The target is a MerR HTH family regulatory protein from Lachnospiraceae: MEKKMTSGEIAEKTGVSQKALRLYDEKGLLKPVGYTEGNYRLYDNESLAVLEKIIALKHVGFTFKGYRD

The starting design is a 79-residue helical minibinder: SRRRRLRDALAELLRRSPNGNHNEAILAAYALGEEAGGDPEFLRDLREAAEDPNLSPEEIADRFIEIIEEALERARRQQ

At the site, the binder's second helix lies across a largely hydrophobic target patch that includes Leu23, Tyr24, Leu29 and Ile54. Target Lys53 and Lys58 form salt bridges with the binder, while target Phe64 meets its first and fourth helices. Every structure and effect described here comes from a computed prediction of the interface, not a measurement. Each mutant edits the best binder so far, called the template.

Q: What does Leu6→Gln + Ile26→Val do?

A: Predicted affinity increases, and this mutant becomes the template. In helix 1, Leu6 rested against target Phe64, whereas Gln6 lies against target Leu57 and hydrogen-bonds to its backbone. In helix 2, the smaller Val26 still reaches target Leu29. The new bond is a plausible cause, though the edits are not tested separately.

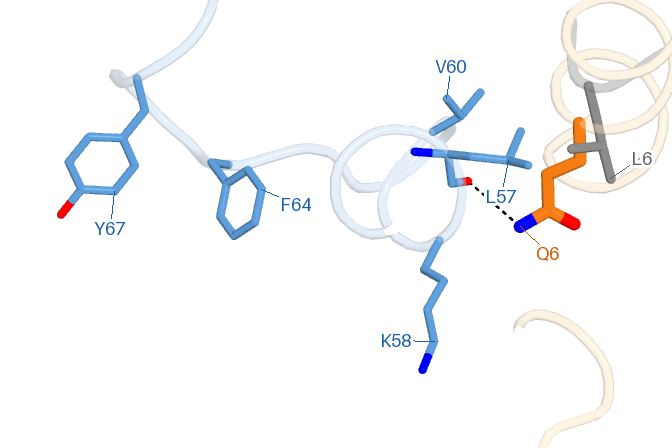
Leu6→Gln, with the old side chain gray, the new one orange, and target residues including Leu57 and Phe64 blue. These views use one predicted model apiece and draw its polar contacts as dashes; the text goes by what most predictions agree on, which may be fewer bonds.

Q: How does Gln6→Met + Leu32→Tyr fare?

A: It is expected to be a much weaker binder. Met6 still touches target Leu57 but has no amide to bond with its backbone. In helix 2, Leu32 sat against target Leu57 and Lys58, while the bulkier Tyr32 only grazes Lys58 and Phe64.

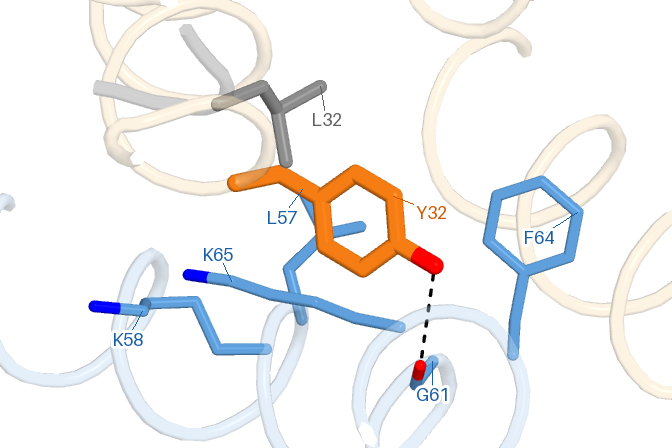
Leu32→Tyr beside target Leu57, Lys58 and Phe64.

Q: What about Asn23→Leu + Leu27→Trp, both in helix 2?

A: Predicted affinity decreases sharply, and the mutant cannot be placed reliably on the target. In the template, Asn23 hydrogen-bonds to the backbone of target Leu29, and Leu27 nestles among target Tyr24, Leu29 and Ile54. A leucine side chain cannot make that bond, and tryptophan may be too large for the space.

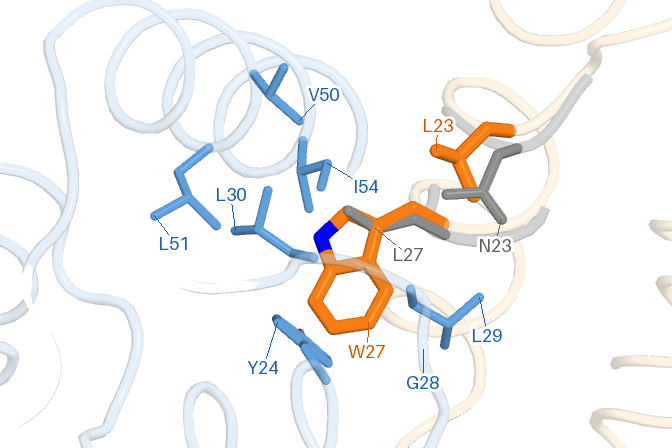
Asn23→Leu + Leu27→Trp laid onto the template's pose, near target Tyr24, Leu29 and Ile54.

Q: What follows from Glu24→Met + Glu34→Ile?

A: The mutant underperforms badly in silico, with no dependable binding arrangement. Glu24 in helix 2 touched target Val50 and paired with Lys53, while Glu34 in the following loop paired with target Lys58. Uncharged replacements can form neither salt bridge, which probably explains the loss.

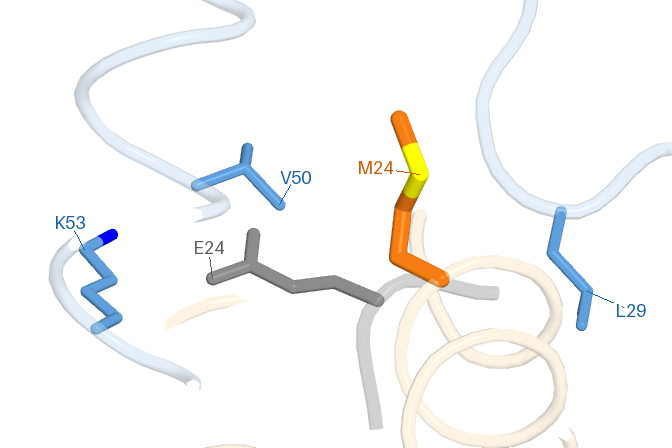
Glu24→Met laid onto the template's pose, near target Val50 and Lys53.

Q: How does Gln6→Leu + Tyr30→Phe compare?

A: Predicted affinity is about unchanged, so the template stays. Leu6 loses the backbone bond and only brushes target Leu57, which binder Leu10 also releases. In helix 2, Phe30 keeps tyrosine's contacts with target Tyr24 and Leu29 and adds Leu23. A loss and a gain may be cancelling.

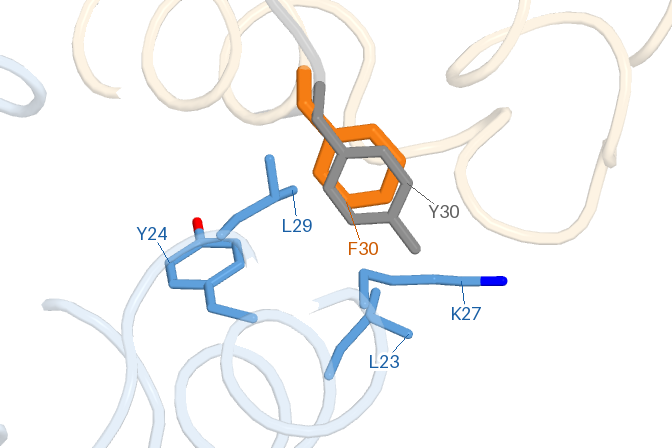
Tyr30→Phe among target Leu23, Tyr24 and Leu29.

Q: What happens with Ala31→Glu + Arg47→Phe?

A: Much weaker binding is predicted, and the binder's placement becomes uncertain. Ala31 in helix 2 lightly touched target Tyr24, Ile54 and Lys58, where a larger, charged group may fit poorly. In helix 3, Arg47 donated a hydrogen bond to the backbone of target Lys27, which a phenyl ring cannot do.

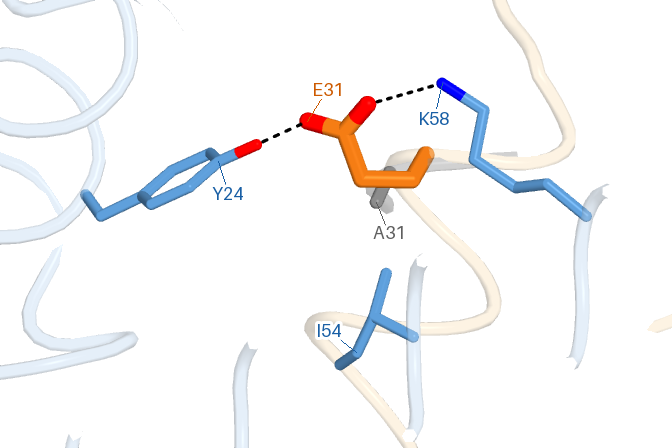
Ala31→Glu near target Tyr24, Ile54 and Lys58.

Q: And Leu10→Phe + Glu34→Gln?

A: Predicted affinity decreases steeply. The binder shifts, with position 10 in helix 1 trading target Leu57 for Phe62, and binder Ile68 meeting target Phe64. Neutral Gln34 loses the salt bridge to target Lys58 and merely skims Leu23. Binder Gln6 also lets go of target Leu57, so two likely polar anchors disappear together.

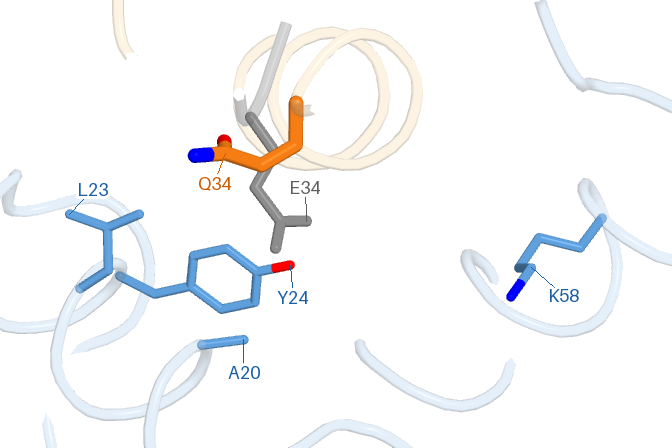
Glu34→Gln with target Leu23, Tyr24 and Lys58.

Q: What does Arg5→Leu + Leu13→Met do in helix 1?

A: It outperforms the template in silico and replaces it. Leu5 touches target Val60 as arginine did, perhaps making a better hydrophobic match. Position 13 has no lasting target contact before or after. Elsewhere, binder Arg2 gains a hydrogen bond to the backbone of target Lys58, Gln6 reaches target Val60, and Glu34 hydrogen-bonds to target Tyr24, so the benefit may be partly indirect.

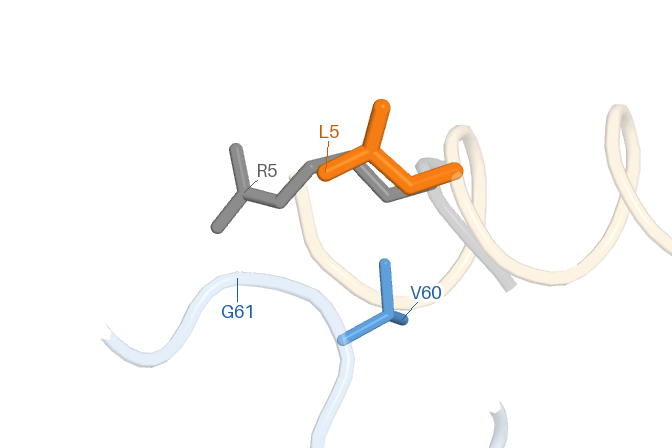
Arg5→Leu beside target Val60 and Gly61.

Q: How does Tyr30→Phe + Ala75→Tyr fare?

A: It is expected to be a stronger binder, and both edits join the template. Phe30 meets the same target residues as Tyr30, namely Leu23, Tyr24 and Leu29, and binder Glu34 now also leans on target Tyr24. Position 75 in helix 4 has no consistent target contact in either form. Dropping the hydroxyl may suit this greasy patch, but the contacts do not settle which edit helps.

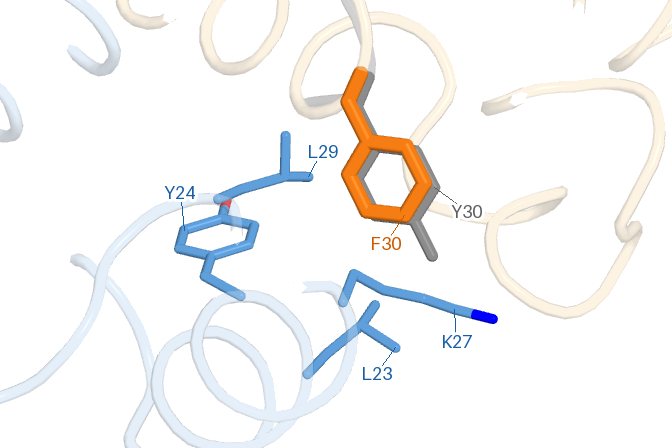
Tyr30→Phe with target Leu23, Tyr24, Lys27 and Leu29.

Q: What comes of Val26→Leu + Gly37→Glu?

A: The mutant performs about the same in silico and is not kept. Leu26 sits more fully against target Leu29. In the loop, Gly37 only grazed target Lys27, while Glu37 contacts target Leu23. Binder Leu27 and Glu34 also pick up target Leu30 and Leu23, respectively. These extra contacts bring no clear predicted benefit.

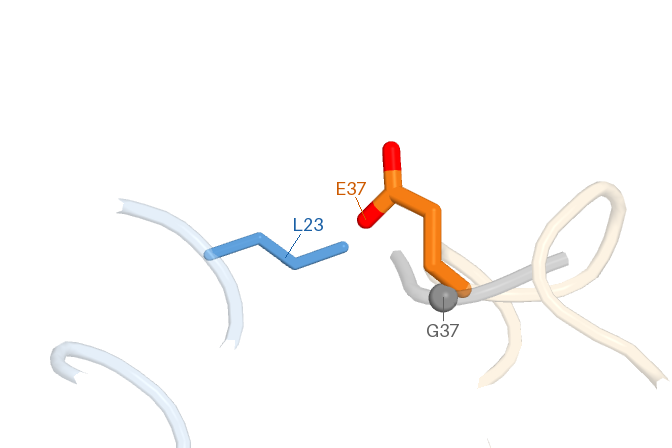
Gly37→Glu beside target Leu23.

Q: What about Gln6→Val + Arg47→Thr?

A: Predicted affinity decreases. Val6 still touches target Leu57 and Val60 but loses the backbone bond, and the short Thr47 no longer reaches the backbone of target Lys27. Binder Arg2 also leaves target Phe62, while binder Arg76 approaches the like-charged target Lys65. Any of these could contribute.

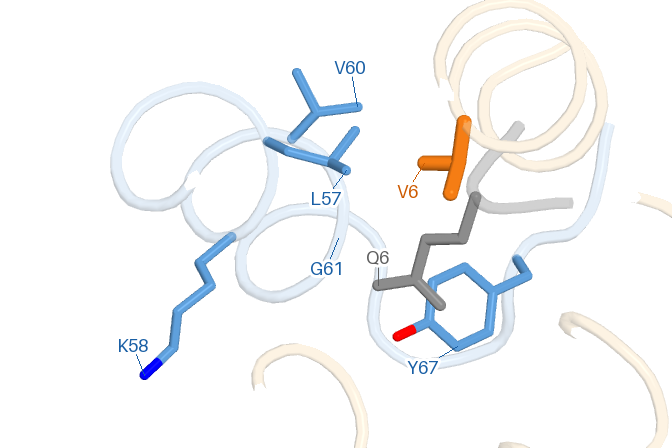
Gln6→Val near target Leu57 and Val60.

Q: How does Gln6→Leu + Ala31→Asp compare?

A: It underperforms by a wide margin in silico. Where alanine made only light contact, Asp31 hydrogen-bonds to target Tyr24, touches Ile54 and pairs with Lys58. However, binder Leu32 loses target Leu57 and Lys58, and position 6 leaves target Leu57 and Val60 for Phe64, which helix 4 also meets. Since Leu6 was tolerated in an earlier pairing, aspartate is the likelier disruptor, despite its new bonds.

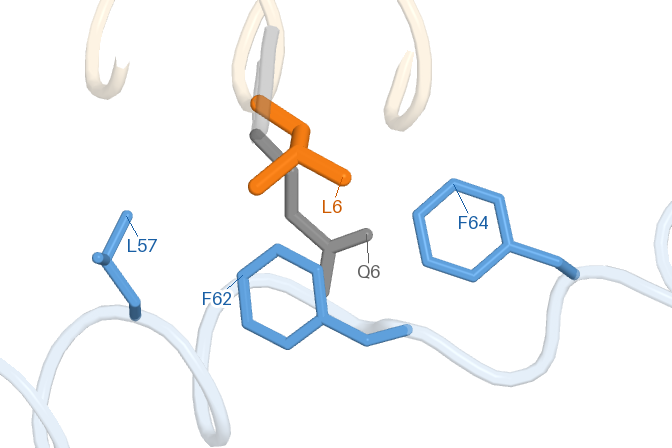
Gln6→Leu, with the template laid onto the new pose, near target Leu57, Phe62 and Phe64.

Q: What happens with Asn19→Gly + Glu48→Arg?

A: Predicted affinity holds roughly steady, and the template stays. Neither loop position 19 nor position 48 in helix 3 engages the target consistently, before or after, which probably explains why even a charge reversal is tolerated.

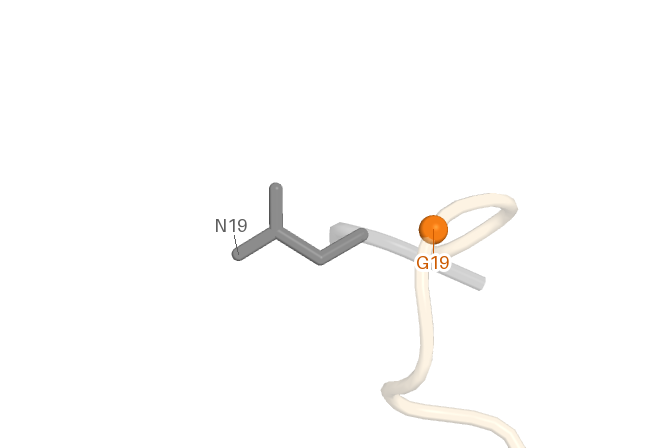
Asn19→Gly, with no target residue close enough to draw.

Q: And Glu24→Asp + Phe30→Glu?

A: This is expected to be a far weaker binder, and it finds no reliable position. Asp24 keeps the charge but has less reach toward target Val50 and Lys53. Glu30 replaces the ring that covered target Leu23, Tyr24 and Leu29 with a charge that is probably costly to bury.

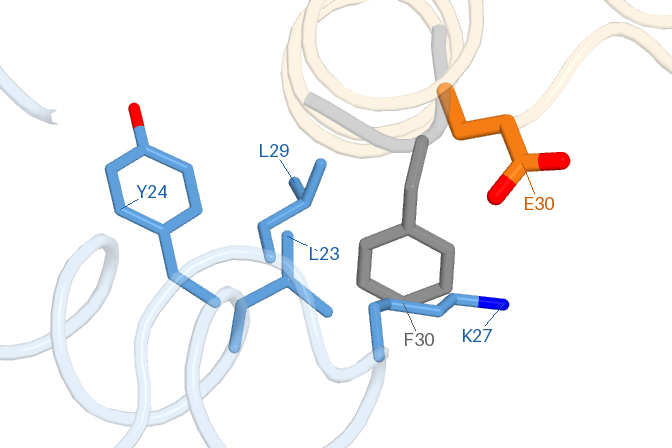
Phe30→Glu among target Leu23, Tyr24 and Leu29.

Q: What does Leu32→Phe + Glu34→Asn do?

A: It underperforms in silico. Phe32 retains leucine's contacts with target Leu57 and Lys58. Asn34 swaps the salt bridge to target Lys58 for a hydrogen bond and loses Tyr24. Helix 1 also rearranges its contacts: Ala9 and Met13 reach the target, but Gln6 no longer rests against target Leu57 and Val60. The gains apparently fail to cover the losses.

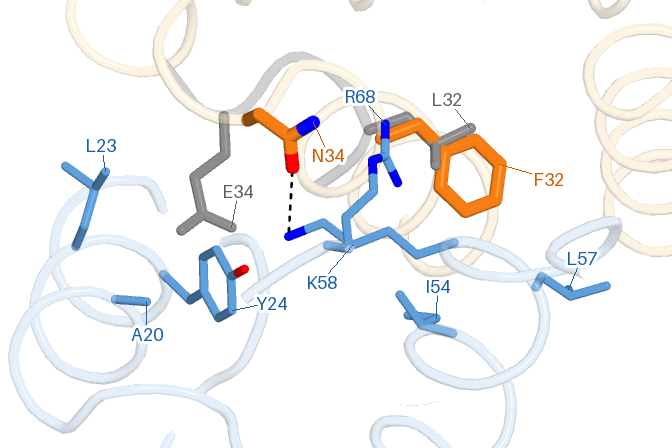
Leu32→Phe + Glu34→Asn near target Tyr24, Leu57 and Lys58.

Q: How does Phe30→Trp + Leu43→Ile fare?

A: Predicted affinity decreases greatly. Trp30 keeps phenylalanine's contacts and adds target Lys27, but binder Glu34 loses its hold on target Tyr24 and Lys58, perhaps displaced by the larger ring. In helix 3, Leu43 lay against target Lys27 and Leu29, whereas the differently branched Ile43 scarcely reaches Leu29.

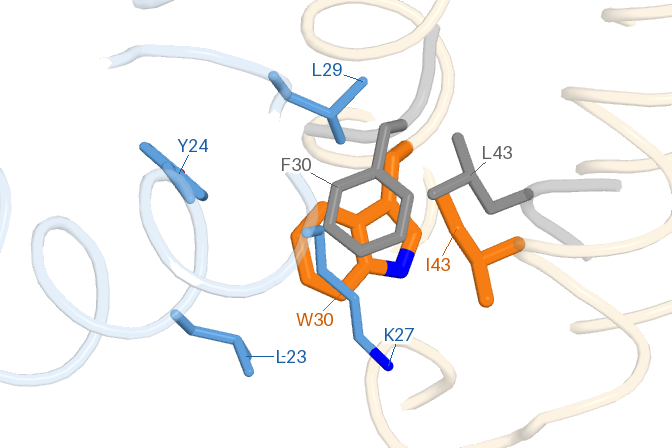
Phe30→Trp + Leu43→Ile with target Leu23, Tyr24, Lys27 and Leu29.

Q: What follows from Ala28→Glu + Leu32→Glu?

A: The mutant underperforms severely in silico, with no trustworthy placement. In helix 2, Ala28 brushed target Ile54 and Leu57, and Leu32 covered target Leu57 and Lys58. Despite the nearby lysine, this surface seems too hydrophobic to accept the pair of carboxylates.

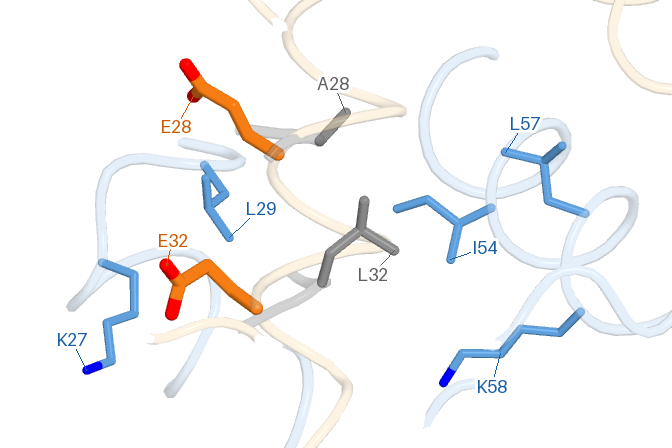
Ala28→Glu + Leu32→Glu near target Ile54, Leu57 and Lys58.

The best design overall carries Arg5→Leu + Leu6→Gln + Leu13→Met + Ile26→Val + Tyr30→Phe + Ala75→Tyr. Its interface is confidently predicted, and it is expected to be a much stronger binder than the start.

Its sequence is: SRRRLQRDALAEMLRRSPNGNHNEAVLAAFALGEEAGGDPEFLRDLREAAEDPNLSPEEIADRFIEIIEEALERYRRQQ

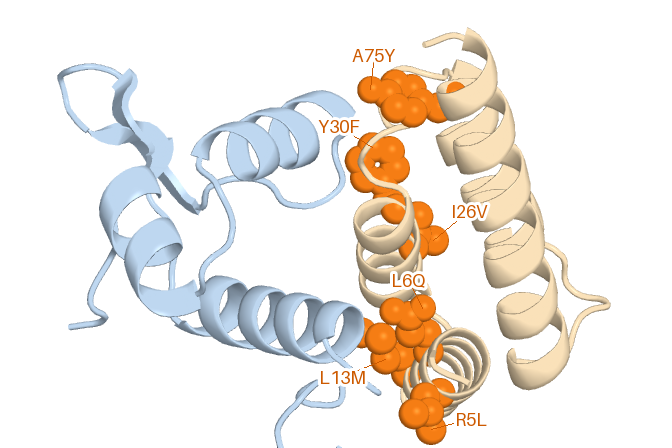
The final complex, with the target pale blue, the binder pale orange, and side chains that differ from the start as orange spheres.

For this target, the predictions favor a hydrophobic core of moderately sized side chains. Binder Leu27 and Phe30 cover the patch around target Tyr24 and Leu29, with binder Leu43 alongside. Binder Leu10 and Leu32 meet target Leu57, and binder Arg2 and Leu5 extend the interface to target Val60.

Around that core, they favor polar side chains with enough reach: glutamates at binder positions 24 and 34 for target Lys53 and Lys58, and hydrogen-bond donors such as Gln6 and Arg47 for the target backbone at Leu57 and Lys27. Because the edits come in pairs, these individual roles remain inferences.

The predictions disfavor mutants that put acids at binder positions 28 and 30 to 32, introduce tryptophan at 27 or 30, or shorten or neutralize the two glutamates. An added contact appears to be worth little if it dislodges the ones already holding the binder in place.